Student: What are we starting from, and how does it sit?

The target, an EthD domain-containing protein from Dothideomycetidae: MAGLTVLYHKGTTLDMDHYLKVHIPLVEKLWGPYGMESAKVYKMDDDAAFCAQATLTWGSLDQIKKALAAPATKEIQDDVKKFADKEPIFIFGETLVSTGQEGAKSKI

The starting design, a minibinder: SLQDQVAALVKAATKPFDVEVLKQGENRFAFILHDDKKGRASLEVLGGKSDAEIFDKIEAFINDEMN

Predicted structure:
Amino acid sequence: MAGLTVLYHKGTTLDMDHYLKVHIPLVEKLWGPYGMESAKVYKMDDDAAFCAQATLTWGSLDQIKKALAAPATKEIQDDVKKFADKEPIFIFGETLVSTGQEGAKSKI
Amino acid sequence: SLQDQVAALVKAATKPFDVEVLKQGENRFAFILHDDKKGRASLEVLGGKSDAEIFDKIEAFINDEMN
């Protein structure tokens, strides 16, 4: 298993309706064929170091690498600009430990 | 194994965080701790030259953040 975690810096203006209703379905559509299995989005307190987080679960690290290199990824990255005014951090790797993950969740 | 040792530390921790530990390379690990009840997350990227050094850094981070 592997994970891709997206963290939005404090002070990012987020359109959460677009994120959840447009962006996440787009990500599922375009990265699902590459082996993305689930997406879970957290909204954090405005004063937190990160104001939002997405956790994407994948079958393998190679799948993440292929997805990130795919032409479809440009469409996903371009869509981020429609709902976030700052670039988020992308952290990915092979999953060693994952807790509280019974039912990796795609709900808000 | 490092994985088993880290999983044991997380299981023994007293704070109820969602934890992800991602291996990004041979000596590079990302720790994402999410406290859903407090609406906060922490990110720490740790590295070392041996499994023992990496485990020591992981243990210190987990103890500081989850205990």
């Amino acid at each position: 298993m592997a994970g891709l975690t997206v963290l939005y810096h404090k002070g990012t203006t987020l359109d959460m309706d677009h994120y959840l209703k447009v962006h996440i379905p787009l990500v599922e559509k375009l990265w699902g064929p590459y082996g993305m299995e689930s997406a879970k989005v957290y909204k954090m307190d405005d004063d937190a170091a990160f104001c939002a987080q997405a956790t994407l679960t994948w079958g393998s690290l190679d799948q993440i690498k292929k997805a990130l290199a795919a032409p479809a990824t440009k469409e996903i990255q371009d869509d981020v600009k429609k709902f976030a005014d700052k670039e988020p951090i992308f952290i990915f790797g092979e999953t060693l430990v994952s807790t509280g993950q019974e039912g990796a969740k795609s709900k808000i | 194994s490092l994985q088993d040792q880290v999983a044991a530390l997380v299981k023994a921790a007293t704070k109820p965080f969602d934890v992800e530990v991602l291996k990004q390379g041979e000596n590079r690990f990302a720790f994402i701790l999410h406290d859903d009840k407090k609406g906060r997350a922490s990110l720490e990227v740790l590295g070392g030259k041996s499994d023992a050094e990496i485990f020591d850094k992981i243990e210190a981070f987990i103890n500081d953040e989850m205990n």

Tutor: The binder's first strand pairs with the edge of the target's sheet, its Val19, Val21 and Lys23 making backbone hydrogen bonds between target Glu94 and Thr99. Its first helix rests on target Leu96, Val97 and Thr99, while its second and third strands reach across the sheet toward target Asp45 and Asp47. All structures here, and all verdicts on whether binding strengthens, weakens or holds, are computed rather than measured.

Student: The first trial is Lys38Asn, in a binder loop that only grazes target Asp45. What happens?

Tutor: Predicted affinity rises, and Asn38 joins the running best. It too only grazes Asp45, but binder His34 now touches target Met44 and hydrogen-bonds to Gln53, so the benefit may be indirect.

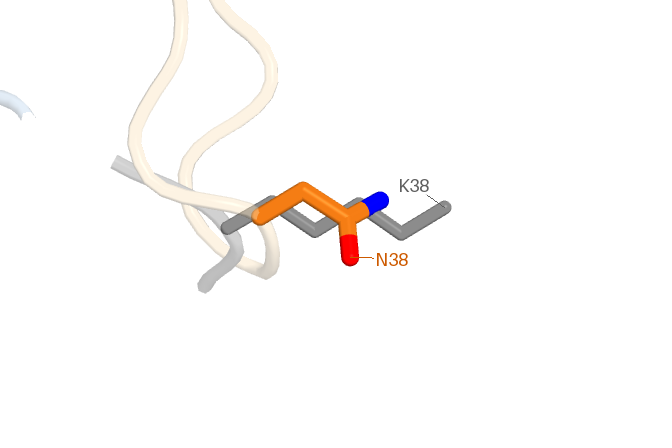
Lys38Asn, with the old side chain gray and the new one orange; target residues, blue in close-ups, are too distant to appear here. The close-ups each come from a single predicted structure, whose polar contacts are dashed; the discussion ignores those that don't recur across predictions.

Student: What about Leu22Ile with Ala41Glu? Leu22 lies against target Gly3, Ile91, Phe92, Gly93 and Thr95, and Ala41 against Met44.

Tutor: The calculation strongly disfavors the pair and finds no reliable pose. A branch near the backbone may fit poorly over those glycines, or glutamate may be repelled by target Asp45, but neither substitution is tested alone.

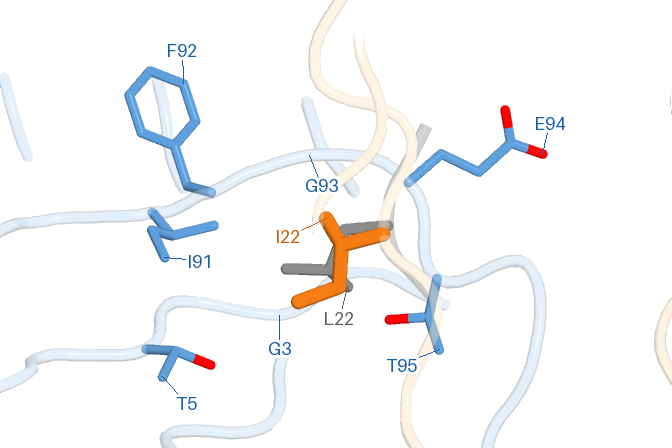
Leu22Ile, with target Gly3, Thr5 and Ile91 through Thr95.

Student: And Val21Ile? That valine has both side-chain contacts and backbone hydrogen bonds with target Leu96 and Val97.

Tutor: Predicted affinity falls. Isoleucine keeps the same partners, so the contacts don't explain the loss. Perhaps the extra carbon crowds a snug fit.

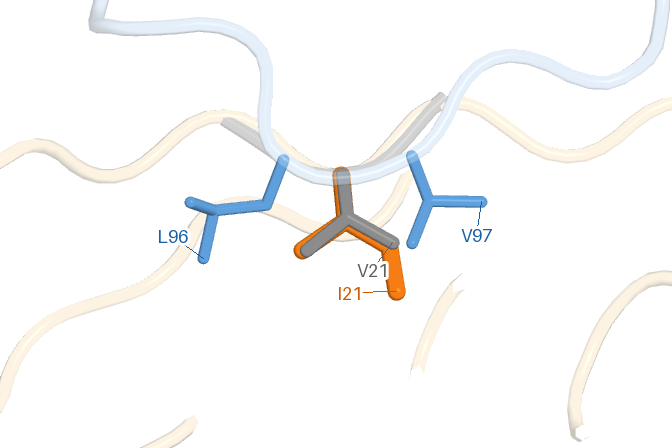
Val21Ile beside target Leu96 and Val97.

Student: Next come Lys23Pro and Arg40Tyr. Lys23 pairs its backbone with target Glu94 and touches Leu96; Arg40, in the running best, just brushes target Met44 and Ala48.

Tutor: The predicted effect is strongly negative. Pro23 still touches Leu96, but the Glu94 bond disappears, while Tyr40 only brushes Met44. Proline has no backbone NH to donate, so broken strand pairing is a likely cause, though tyrosine may contribute.

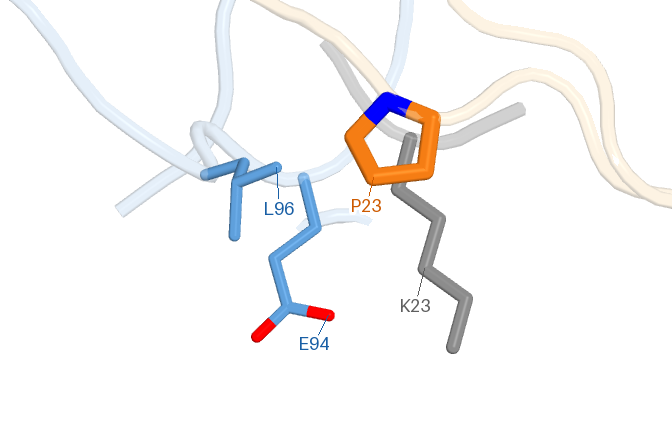
Lys23Pro with target Glu94 and Leu96.

Student: How does Gln3Val fare, where the binder's first helix leans on target Leu96?

Tutor: It is disfavored by the calculation. Val3 still meets Leu96, but binder Ala41 loses target Met44. Valine's poor helix propensity could be responsible.

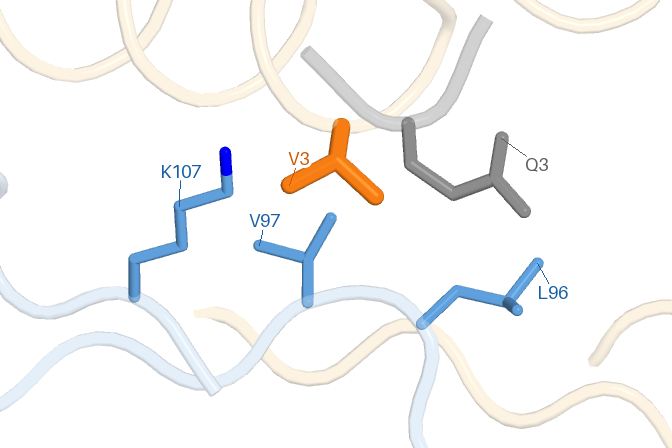
Gln3Val near target Leu96, Val97 and Lys107, with the old binder laid onto the new pose.

Student: Suppose Ala7Phe comes with Asp18Leu. Ala7 hardly reaches target Val97, and Asp18 rests on target Gly100.

Tutor: Predicted affinity falls sharply. Phe7 now presses on Val97, and Leu18 trades Gly100 for target Tyr42. The added hydrophobic bulk may disturb how the helix and strand sit, though the blame can't be divided.

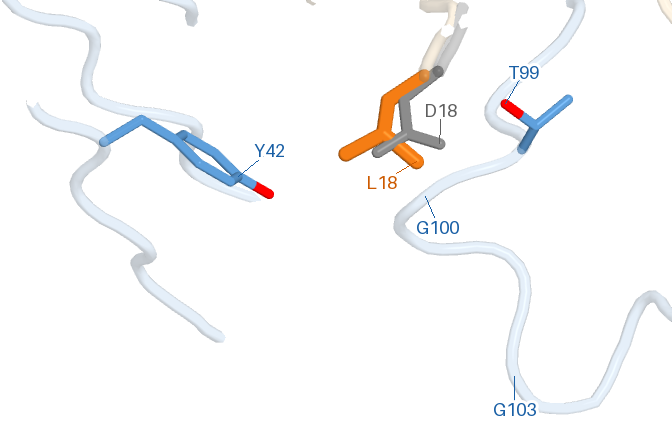
Asp18Leu with target Tyr42, Thr99, Gly100 and Gly103.

Student: What of Val19Ser and Leu22Met? Val19 hydrogen-bonds through its backbone to target Thr99, and Leu22 covers the patch around target Gly3 and Gly93.

Tutor: The predicted effect is heavily negative, with no dependable pose. Serine favors strands less than valine, and methionine is more flexible than leucine, so either could loosen the pairing strand.

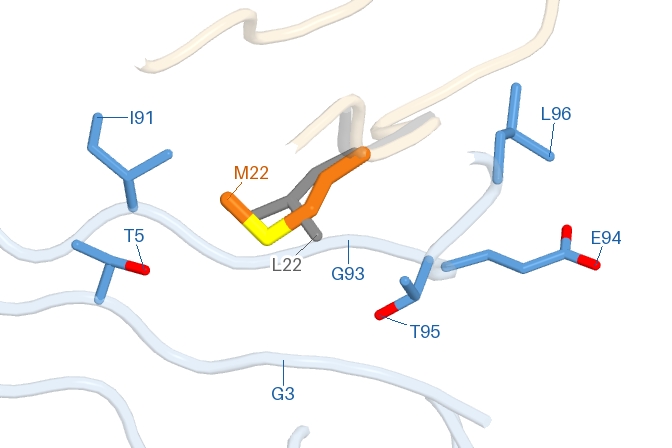
Leu22Met with target Gly3, Thr5, Ile91 and Gly93 through Leu96.

Student: Then Lys11Asn with Ala41Pro. Lys11 has no lasting target contact, and Ala41 touches target Met44.

Tutor: The calculation strongly favors this pair, and both enter the running best. Asn11 stays out of contact, while Pro41 keeps Met44, adds target Ser106 and forms a backbone hydrogen bond with Asp45. The pose shifts: binder Leu2 gains target Leu96, Phe29 moves from Leu96 to Ile91, and Phe31 gains Thr5, while binder Leu22 leaves Ile91 and Ile32 leaves Thr5. Proline may set the backbone for that new bond, but its share isn't isolated.

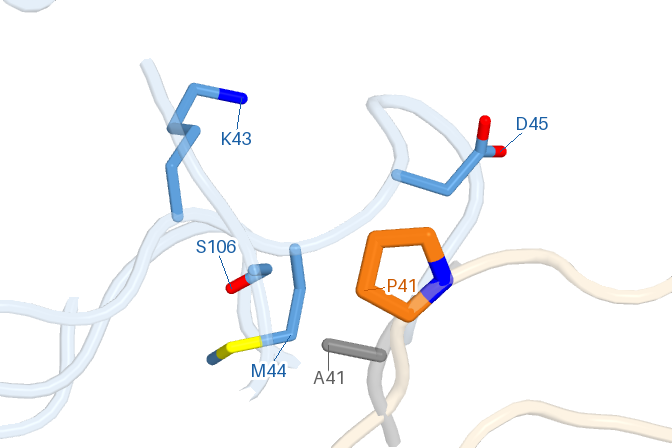
Ala41Pro with target Lys43, Met44, Asp45 and Ser106, the old binder laid onto the new pose.

Student: What does Asn67Gln do? That is the binder's C-terminus, with no steady hold on the target.

Tutor: Predicted affinity is essentially unchanged, and Asn67 stays. Glutamine finds no partner either, as expected of a similar residue outside the interface.

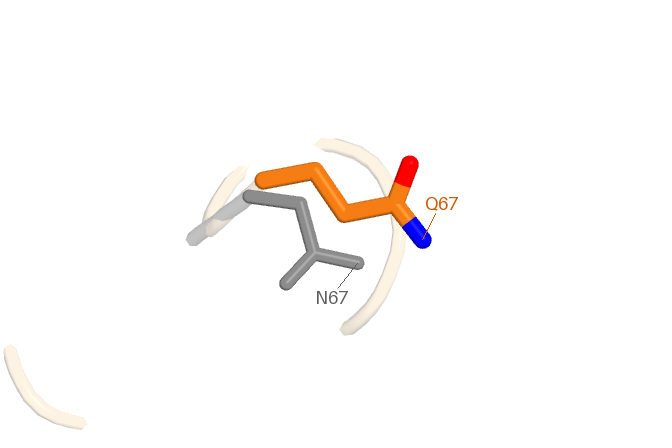
Asn67Gln, with no target residue near enough to draw.

Student: How about Leu33Gln and Pro41Arg? Leu33 lies on target Tyr42, and Pro41 has those contacts with Met44, Asp45 and Ser106.

Tutor: The predicted effect is neutral, so neither is kept. Gln33 holds Tyr42, adds target Met44 and hydrogen-bonds to Gln53. Arg41 loses Ser106 but keeps Met44 and the backbone pairing with Asp45, adding another hydrogen bond there. Proline is thus dispensable in this combination, though gains and losses may cancel.

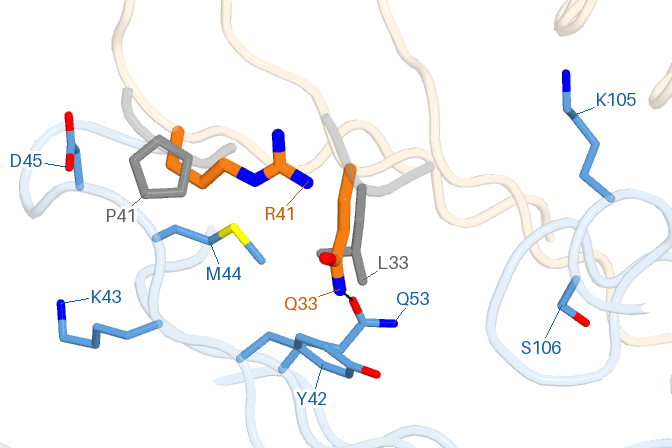
Pro41Arg and Leu33Gln with target Tyr42 through Asp45, Gln53 and Ser106.

Student: And Asp18Glu, at the contact with target Gly100?

Tutor: The calculation shows no real preference, so Asp18 remains. Glutamate touches Gly100 too, and this loop appears to accept either length of acidic side chain.

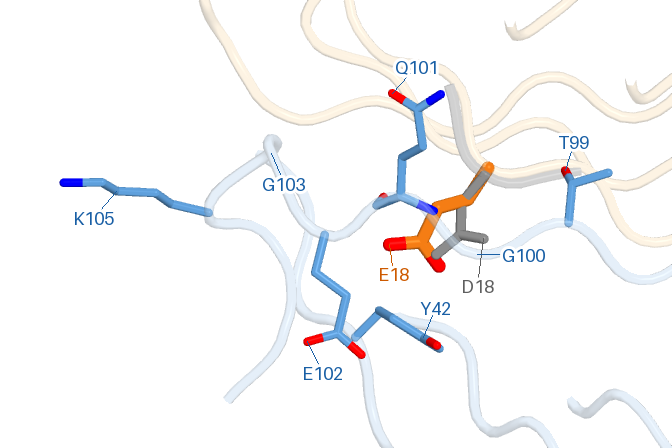
Asp18Glu beside target Tyr42 and Thr99 through Gly103.

Student: In the running best, Ala7 barely reaches target Thr99. What does Ala7Gly do?

Tutor: Predicted affinity holds about level, and alanine is retained. Glycine makes no steady contact, suggesting that the methyl group adds little.

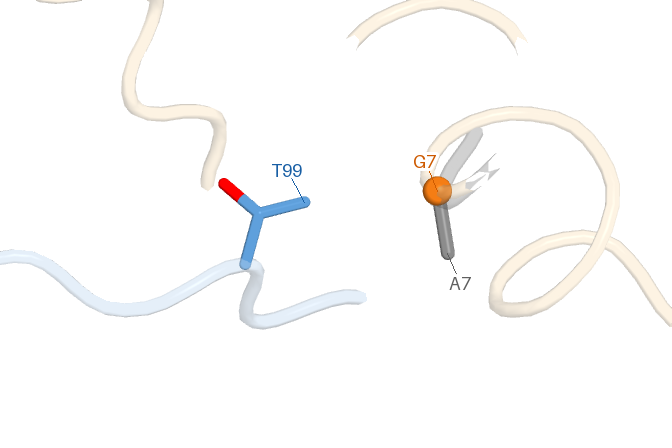
Ala7Gly near target Thr99.

Student: And Ala7Val, replacing the same lightly touching alanine?

Tutor: That is strongly disfavored by the calculation. Val7 meets target Val97 and the pose shifts. Despite some gains elsewhere, binder Phe29 loses target Ile91, and Phe31 loses target Thr5 and Leu7. Since glycine is tolerated, I infer that extra bulk here levers the binder out of place.

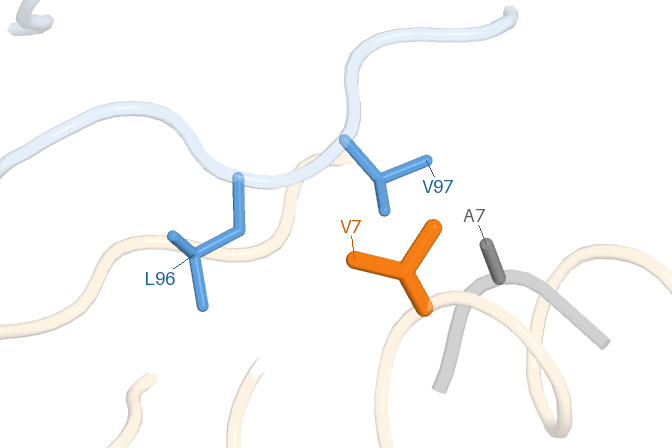
Ala7Val with target Leu96 and Val97, the old binder laid onto the new pose.

Student: What about Asp18Arg with Val19Tyr, at the contacts with target Gly100 and Thr99, respectively?

Tutor: Predicted affinity drops steeply, and no convincing pose emerges. Reversing a charge and adding a large ring may each disrupt this end of the paired strand; the trial can't separate them.

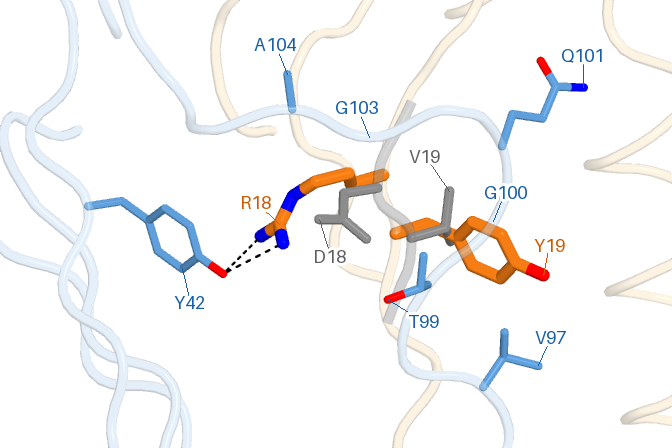
Asp18Arg and Val19Tyr with target Tyr42, Val97, Thr99, Gly100 and Gln101.

Student: Binder Phe31 sits on target Thr5, Leu7 and Ile91. How does Phe31Met do?

Tutor: The calculation rates it about equal, and Phe31 stays. Methionine keeps only Thr5, but binder Leu22 regains Ile91, which may compensate.

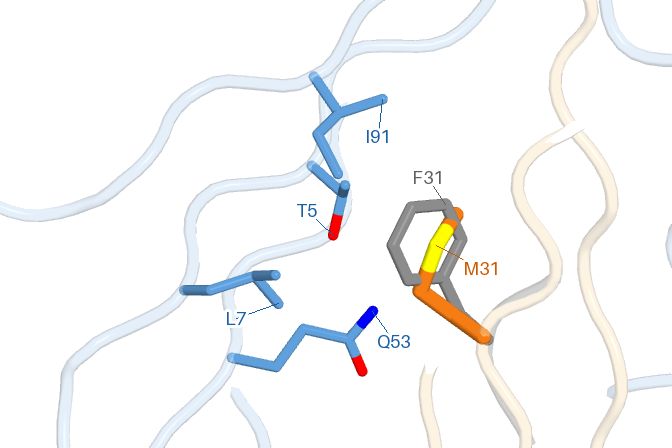
Phe31Met with target Thr5, Leu7, Gln53 and Ile91.

Student: Now Gln24Leu and Leu43Gly. Gln24 hydrogen-bonds to the backbone of target Phe92, while Leu43 nestles against target Met44, Phe50 and Gln53.

Tutor: The predicted effect is negative and large. Leu24 touches target Ile91 but cannot make that side-chain hydrogen bond, and Gly43 loses its contacts. Either the missing bond or the vacated hydrophobic patch could account for it.

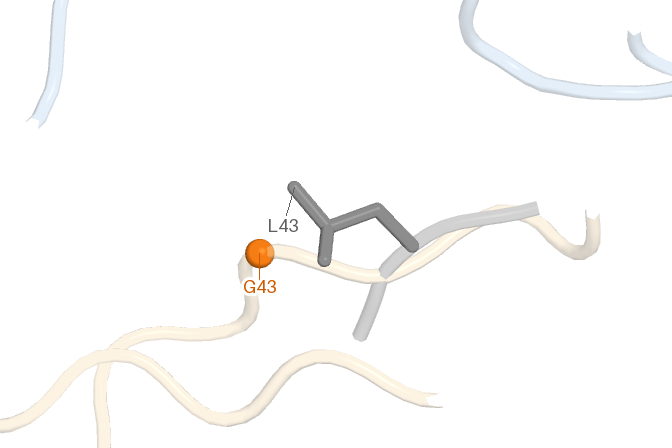
Leu43Gly, with the old binder laid onto the new pose and no target residue close enough to draw.

Student: What if Ala7Leu accompanies Phe31Leu? The alanine skims target Thr99, and the ring covers target Thr5, Leu7 and Ile91.

Tutor: Predicted affinity falls a long way. The binder's new Leu7 rests on Thr99, Leu31 has no steady contact, and the pose shifts, costing Pro41 its bond to target Asp45. This fits crowding at binder position 7, although Leu31 may share the blame.

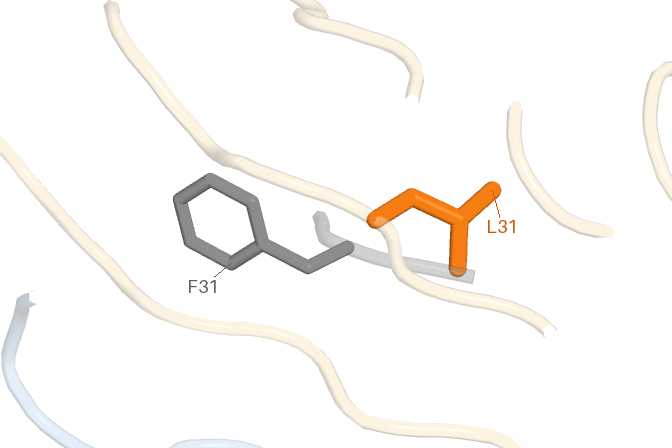
Phe31Leu, with the old binder laid onto the new pose and no target residue within drawing range.

Student: And Phe29Lys with Ser42Gln? Phe29 lies on target Ile91, and Ser42 just grazes target Met44 and Ala48.

Tutor: The predicted effect is negligible, and neither is adopted. Lys29 scarcely touches Ile91 and binder Phe31 loses target Leu7, while Gln42 settles on Ala48. The lost contacts may be minor, or the new one may offset them.

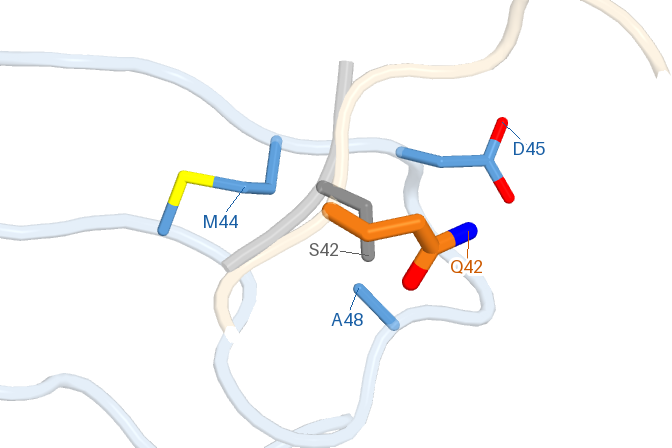
Ser42Gln with target Met44, Asp45 and Ala48.

Student: Which design comes out best overall?

Tutor: The one carrying Lys11Asn, Lys38Asn and Ala41Pro. Its predicted affinity is far above the starting design's, and its interface is modelled with confidence.

Its sequence: SLQDQVAALVNAATKPFDVEVLKQGENRFAFILHDDKNGRPSLEVLGGKSDAEIFDKIEAFINDEMN

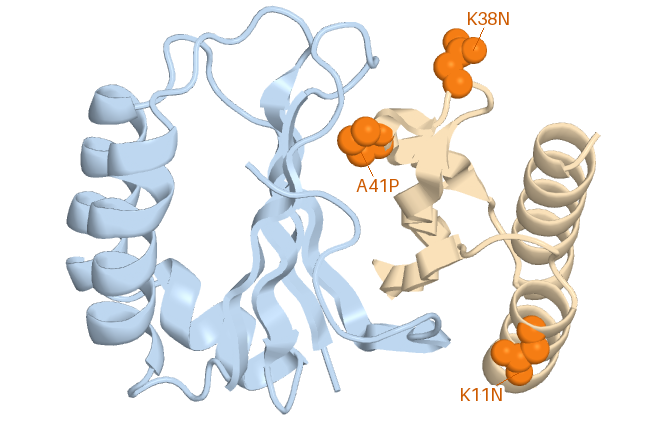
The whole final complex, with the target pale blue, the binder pale orange and side chains that differ from the start as orange spheres.

Student: So what does this target want from a binder?

Tutor: The predictions favor a strand paired with target Glu94 through Thr99, using the backbones of binder positions 19, 21 and 23. Valine is preferred to isoleucine at 21. The best design also keeps Val19, Leu22 over the target's glycines, Gln24 bonded to the Phe92 backbone and hydrophobic Leu43 against Met44 and Phe50, though these were changed only in pairs.

On the other side, the predictions favor backbone pairing from binder position 41 to target Asp45, which both proline and arginine provide. They also favor asparagine over lysine at 38 and glutamine over valine at 3. Binder position 7 does best small, 18 accepts either acid, and 31 takes phenylalanine or methionine over target Thr5.

They argue against bulk at binder position 7 and, less directly, against proline at 23 or stripping the side chain from 43. An added hydrophobic contact is no predicted gain if it unseats the rest of the interface.